Design review of a minibinder against king cobra acidic phospholipase A2

The target is an acidic phospholipase A2 from the king cobra, Ophiophagus hannah, a venom enzyme that hydrolyzes phospholipids.

Target sequence: NLLQFNYMIQCTIPGSRPFLDYMDYGCYCGTGVAGHPVDELDRCCQTHDLCYSKAEEQPKCSSLLNSPLMKKYSYTCSGGTLTCNDDNDECGAFICNCDRAARICFAGAPYNKENKELDIATRCQ

The starting design, a 66-residue minibinder: DLLPVIKFAVKVIRRRAKEKGMSPEETAEEIRMAIRVLVNDALENAGGSSSQTQTDEEERLLRAVQ

Computed backbone of the complex, before any changes:
């Protein structure tokens, strides 16, 4: 769920940033769903958005409690390693891997302050 | 704290509700459910919860996003 994703972002991976820094960034981080991604971090968010959309298309994940925002999954963060555990059901495993992939992607991407709170109406067509 | 996470969840829920043409009642129910689920997880991570502590936190967060 979204709280678990927040904890993954805070996990002990070098270069961690507060959860708020990834809200309202570029065209895809937090608010937008259109246009060309403006940088590498925005591409991470676009991929994450698509991953959540695919999860919601799964019959087992279509209910409200199994949604990417609410489905509690099982994960471990230790020694810079982020793992989706084997005791997840199919829906939990799918959503956990969406979040894991996004967190790893964020760690490798430069953060460009000028893309925070981007004007979506003019820049994300 | 939970407030940033809840604000983000509410923003997503309201956007999707608008796109889907959901009623205000349906949207409010989804928001309450999200707050309940996320508060419960947060309290469990803090070493347990009571029904009253969870209810108080849910009401606080719901007011903060109104």
């Amino acid at each position: 769920n979204l709280l678990q994703f927040n904890y993954m972002i805070q996990c002990t991976i070098p270069g961690s940033r507060p959860f708020l820094d990834y809200m309202d960034y570029g065209c895809y981080c937090g608010t937008g769903v259109a246009g060309h991604p403006v940088d590498e971090l925005d591409r991470c968010c676009q991929t994450h958005d698509l991953c959540y959309s695919k999860a919601e298309e799964q019959p087992k994940c279509s209910s409200l409690l199994n949604s990417p925002l609410m489905k509690k999954y099982s994960y471990t963060c230790s020694g810079g390693t982020l793992t989706c555990n084997d005791d997840n059901d199919e829906c939990g495993a799918f959503i956990c891997n969406c979040d894991r992939a996004a967190r790893i992607c964020f760690a490798g991407a430069p953060y460009n302050k000028e893309n925070k709170e981007l004007d979506i109406a003019t820049r994300c067509q | 704290d939970l407030l940033p996470v809840i604000k983000f969840a509410v923003k997503v829920i309201r956007r999707r509700a608008k796109e889907k043409g959901m009623s205000p009642e349906e949207t409010a129910e989804e928001i309450r459910m999200a707050i309940r689920v996320l508060v419960n997880d947060a309290l469990e991570n803090a070493g347990g919860s009571s029904s009253q502590t969870q209810t108080d936190e849910e009401e606080r967060l719901l007011r903060a996003v109104q």

The site on the target combines hydrophobic residues (L2, L3, F19, L20, M23, L64, L65, L69 and M70) with polar ones such as N1, N6 and K72. The binder meets it with two helices. All structures here are computed models, and the binding outcomes are predicted from them, not measured. Mutations are made in the parent sequence, meaning the best design so far, and residues belong to the binder unless marked as the target's.

1. R16K+V37F+E44A. R16 and E44 form salt bridges with target E56 and K72, respectively, and V37 rests on target M70. The modelled interaction gets much weaker. The mutant cannot be placed reliably on the target, so lost charge pairing and crowding by the ring are only possible explanations.

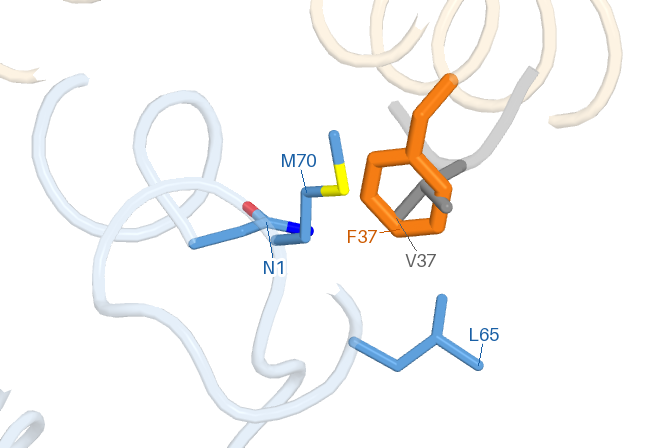
V37F beside target N1, L65 and M70, with the old side chain gray, the new one orange and target residues blue. Only one of the repeated predictions is pictured each time, with dashes for its possible hydrogen bonds; only those that persist from model to model count as bonds in the text.

2. L2P+L38R. Binder L2 touches target L3, and L38 touches target N1. This pair is predicted to impair binding severely, and no dependable binding mode emerges. Proline may disturb the start of helix 1, or arginine may be repelled by the target's amino terminus.

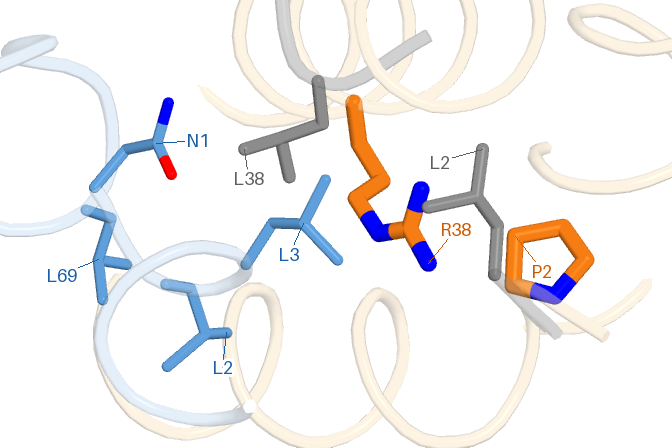
L2P+L38R with target N1, L2, L3 and L69.

3. M33F+V37W. M33 lies against target L64, L65 and M70, the last shared with V37. The mutations are predicted to be deleterious. Both rings keep those partners and W37 reaches target L65, but the E44 salt bridge and the contacts of binder L2 and L38 disappear. The extra bulk may shift the binder.

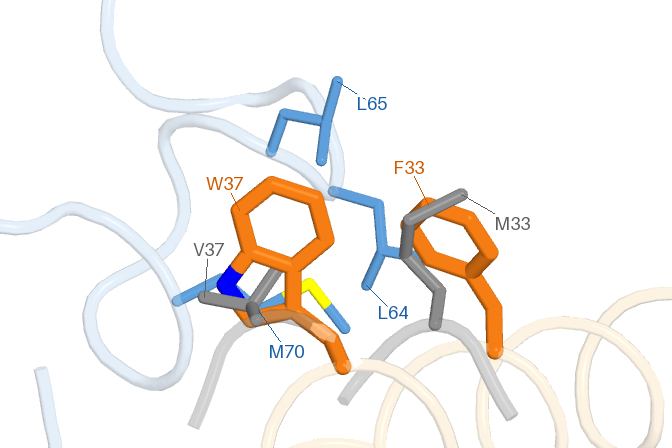
M33F+V37W with target L64, L65 and M70.

4. P4Y+E30N. P4 sits on target L20, and E30 on target L64. The modelled interaction gets weaker. Both replacements keep the same partners, so the contacts do not explain the loss.

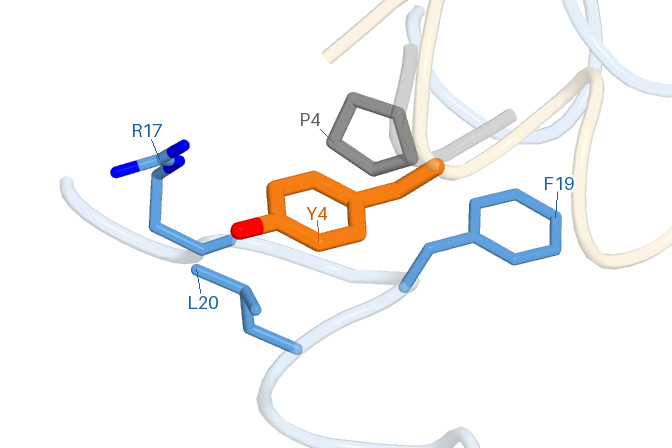
P4Y with target R17, F19 and L20.

5. V5I+L38Y. V5 nestles among target L2, L3, N6 and F19, while L38 meets target N1. The pair is predicted to be neutral and is not kept. I5 retains valine's partners. Y38 adds target L2 and L3 and a hydrogen bond to the backbone of target L69, but F8 loses target F19, so gains and losses may cancel.

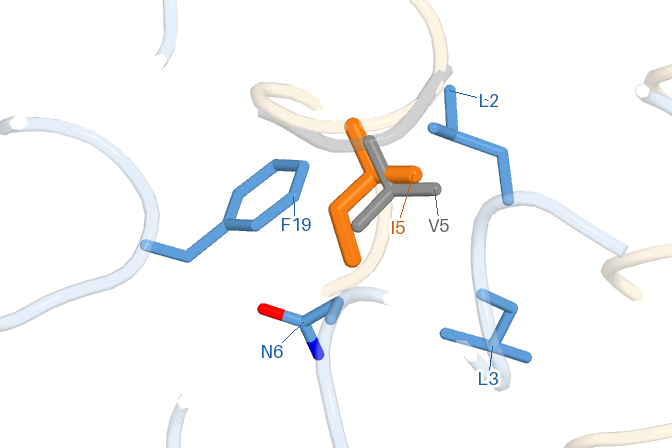
V5I with target L2, L3, N6 and F19.

6. R16N+A34L. R16 pairs with target E56, and A34 only grazes target M70. This mutant is predicted to improve binding and becomes the parent sequence. N16 has no lasting target contact, whereas L34 packs against target M70. Better hydrophobic coverage plausibly outweighs the lost salt bridge, though neither mutation is tested alone.

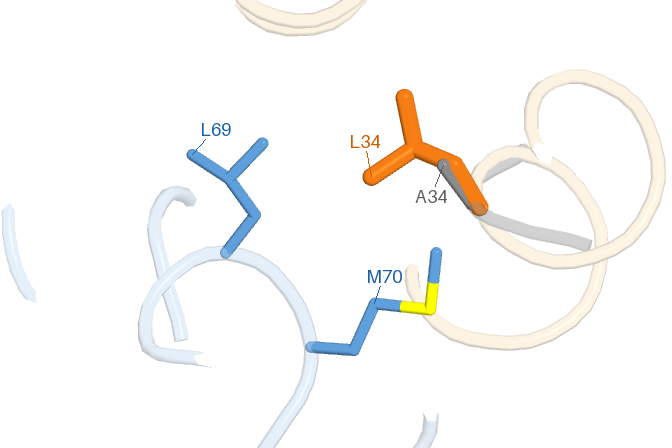
A34L with target L69 and M70.

7. E30Y+L38F. E30 contacts target L64, and L38 target N1. Predicted binding is about unchanged, and the parent sequence stays. Y30 hydrogen-bonds to the backbone of target L64 and reaches target M70, while F38 adds target L2 and L3. Losses elsewhere, including M33's contact with target L64, may offset these gains.

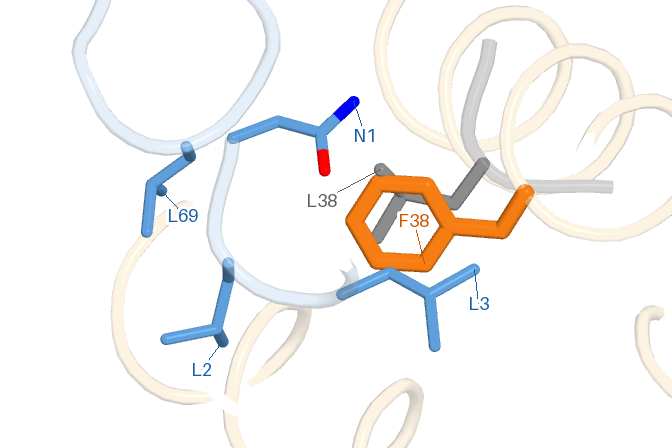
L38F with target N1, L2, L3 and L69.

8. K11A+L38Y+D41I. K11 now just brushes target T31, and L38 touches target N1. D41 hydrogen-bonds to target N1, contacts target L3 and forms a salt bridge with target K72. The modelled interaction gets stronger, and all three mutations are carried forward. A11 makes no steady contact. Y38 lies against target N1 and L3 and hydrogen-bonds to the backbone of target L2 and L69, while I41 meets target L3, Q4 and K72. Since L38Y also appears in neutral mutant 5, its value may depend on the accompanying changes.

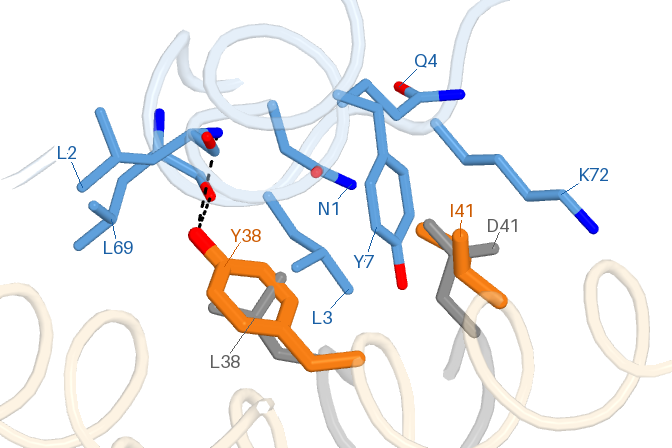
L38Y+D41I with target N1, L2, L3, Q4, Y7, L69 and K72.

9. E30V+Y38S+N40Q. E30 touches target L64, Y38 links the target's first residues with its L69 loop, and N40 skims target K72. The set is predicted to weaken binding greatly. V30 keeps its partner and Q40 has none. S38 scarcely reaches the target and loses the backbone hydrogen bonds, and I13 leaves target L69. Removing the tyrosine is the likeliest cause.

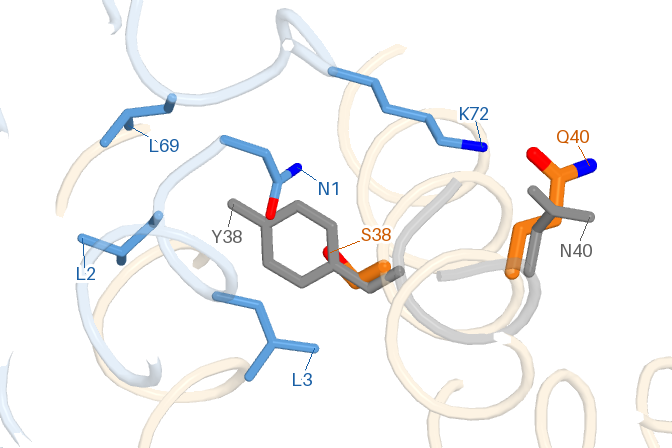
Y38S+N40Q with target N1, L2, L3, L69 and K72.

10. E19V+M33E+Y38F. E19 has no regular partner, M33 covers target L64 and L65, and Y38 bonds to the target backbone. The changes are predicted to be neutral and are not adopted. V19 stays unengaged, E33 contacts target L65 and M70, and V37 regains target M70. F38 still touches target N1 and L3 without hydrogen bonds, suggesting that the ring matters more than the hydroxyl.

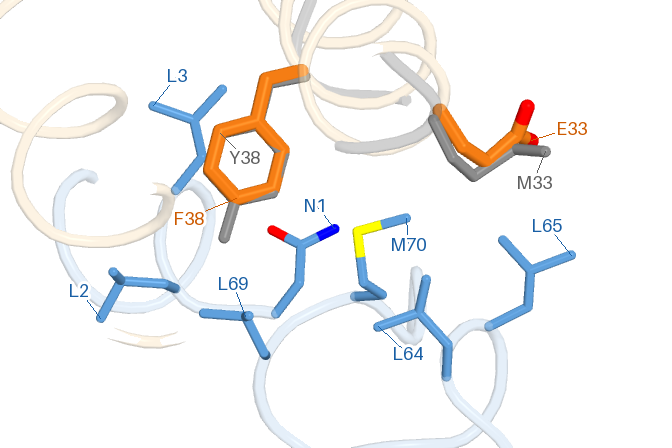
M33E+Y38F with target N1, L2, L3, L64, L65, L69 and M70.

11. P4L+R15S+Y38S. P4 rests on target L20, R15 has no stable contact, and Y38 spans target N1, L3 and the nearby backbone. The mutant is predicted to impair binding. L4 only grazes target R17 and F19, and S15 remains free. S38 hydrogen-bonds to target N1, but I13 again loses target L69. Poorer packing at positions 4 and 38 could both contribute.

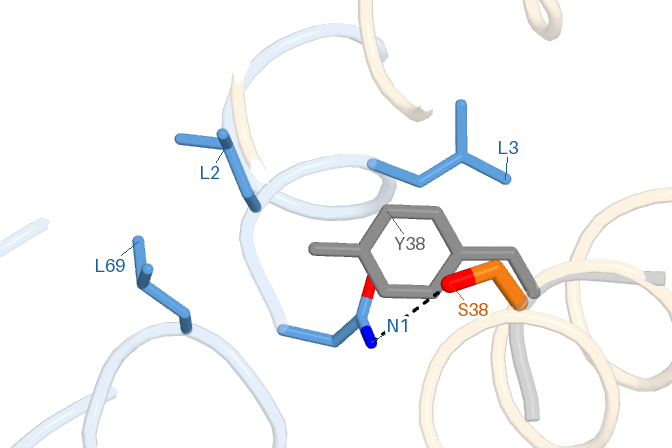
Y38S with target N1, L2, L3 and L69.

12. L2I+V5Y+N45V. Binder L2 contacts target L3, V5 sits among target L2, L3, N6 and F19, and N45 touches target Y7. The combination is predicted to be deleterious. I2 and V45 keep their partners. Y5 hydrogen-bonds to target N6 and trades target L2 for target L20, perhaps because it is too large for valine's niche.

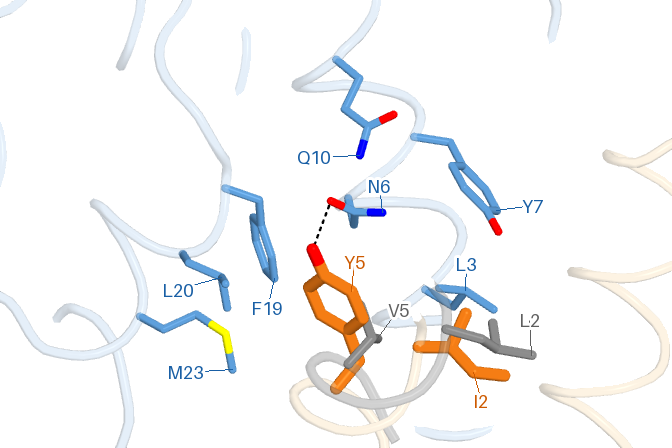
L2I+V5Y with target L3, N6, Y7, Q10, F19, L20 and M23.

13. V5Q+F8N+R15S. V5 occupies that same niche, F8 lies on target L2, M23 and G30, and R15 is unengaged. The modelled interaction gets far weaker, with no trustworthy placement of the binder. Polar amides at positions 5 and 8 probably cover this greasy surface poorly.

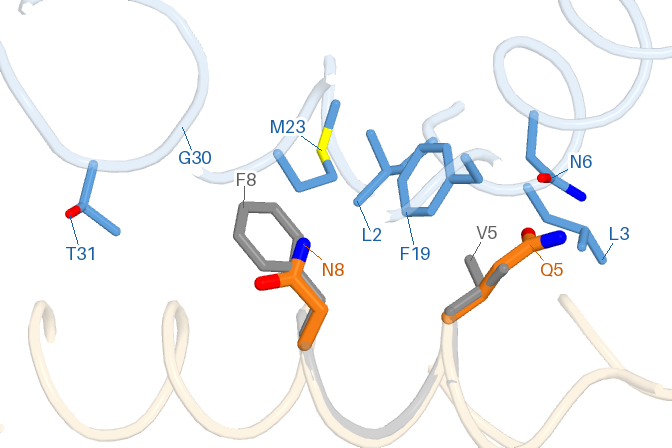
V5Q+F8N laid onto the earlier design's pose, with target L2, L3, N6, F19, M23, G30 and T31.

14. V5F+E30L+Y38L. V5 contacts target L2, L3, N6 and F19, E30 meets target L64, and Y38 supplies packing and backbone hydrogen bonds. Predicted binding falls sharply. F5 and L30 keep the old partners, but L38 touches only target N1, and I13 loses target L69. The missing ring at 38, crowding at 5, or both may be responsible.

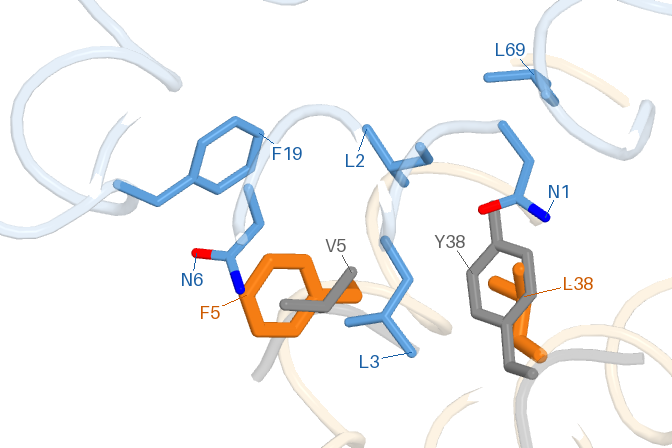
V5F+Y38L with target N1, L2, L3, N6, F19 and L69.

15. E19R+M33L. E19 makes no persistent contact, and M33 touches target L64 and L65. The modelled interaction stays about the same, so the parent sequence is retained. R19 is also unengaged, while L33 keeps methionine's partners and adds target M70. Both positions seem fairly tolerant.

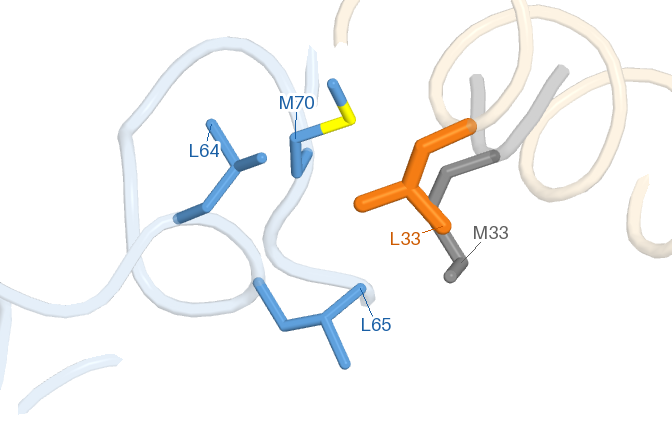
M33L with target L64, L65 and M70.

16. V12I+A17G+I41D. V12 lightly brushes target L69, A17 has no steady partner, and I41 contacts target L3, Q4 and K72. These mutations are predicted to weaken binding. I12 settles on target L69, and D41 restores the polar bonds to target N1 and K72 while giving up target L3 and Q4. This fits a preference for hydrophobic packing at 41, although glycine may also destabilize helix 1.

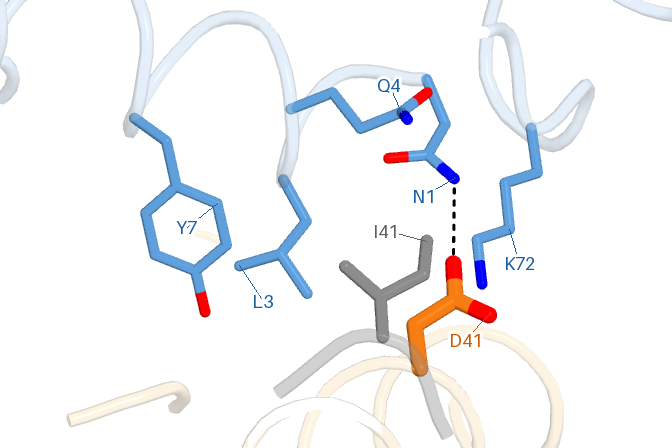
I41D with target N1, L3, Q4, Y7 and K72.

17. R15Y+Y38F. R15 lacks a stable contact, and Y38 hydrogen-bonds to the backbone of target L2 and L69. The pair is predicted to be strongly deleterious. Y15 finds no partner, F38 touches target N1, L2 and L3 without hydrogen bonds, and P4 loses target L20. Because mutant 10 tolerates Y38F, the missing hydroxyl is an incomplete explanation: R15Y may act indirectly, or the other changes in mutant 10 may compensate.

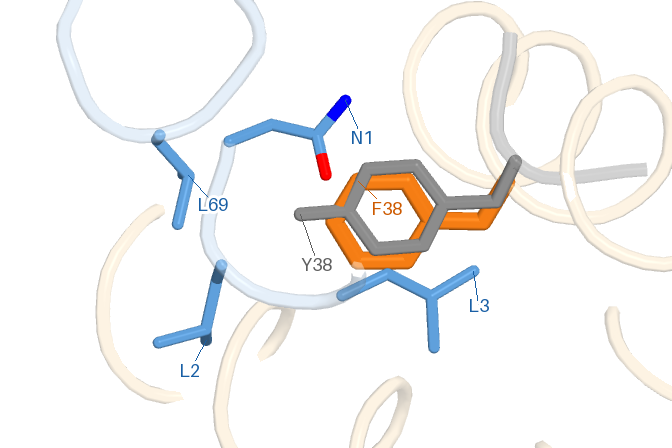
Y38F with target N1, L2, L3 and L69.

The best design is mutant 8, which carries K11A+R16N+A34L+L38Y+D41I. It is predicted to bind far better than the start, and its interface is modelled with confidence.

Final sequence: DLLPVIKFAVAVIRRNAKEKGMSPEETAEEIRMLIRVYVNIALENAGGSSSQTQTDEEERLLRAVQ

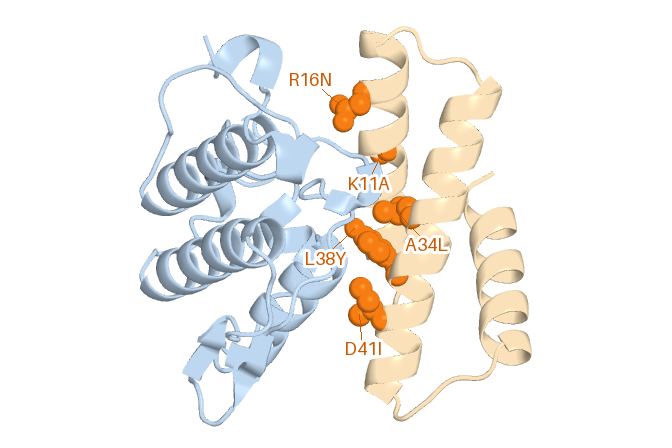
The whole final complex, with the target pale blue, the binder pale orange and side chains that differ from the start as orange spheres.

The predictions favor hydrophobic coverage from both helices, though every preference is inferred from combined mutations. On helix 1, they favor P4 against target L20, a compact branched residue at 5 (valine or isoleucine), and F8 against target L2, M23 and G30, with A9 and I13 covering target L69. On helix 2, they favor leucine at 34 against target L69 and M70, and isoleucine at 41 against target L3, Q4 and K72. Between them belongs an aromatic residue at 38, most safely tyrosine, which can also bond to the target backbone. E44 retains its salt bridge to target K72, whereas the starting bridges from positions 11 and 16 appear dispensable.

The predictions disfavor polar amides at 5 and 8 together, aromatic rings at 5 or 37, and serine or leucine in place of Y38. Positions 19 and 33 allow some variation, but extra contacts around target L64 and M70 do not by themselves ensure stronger predicted binding.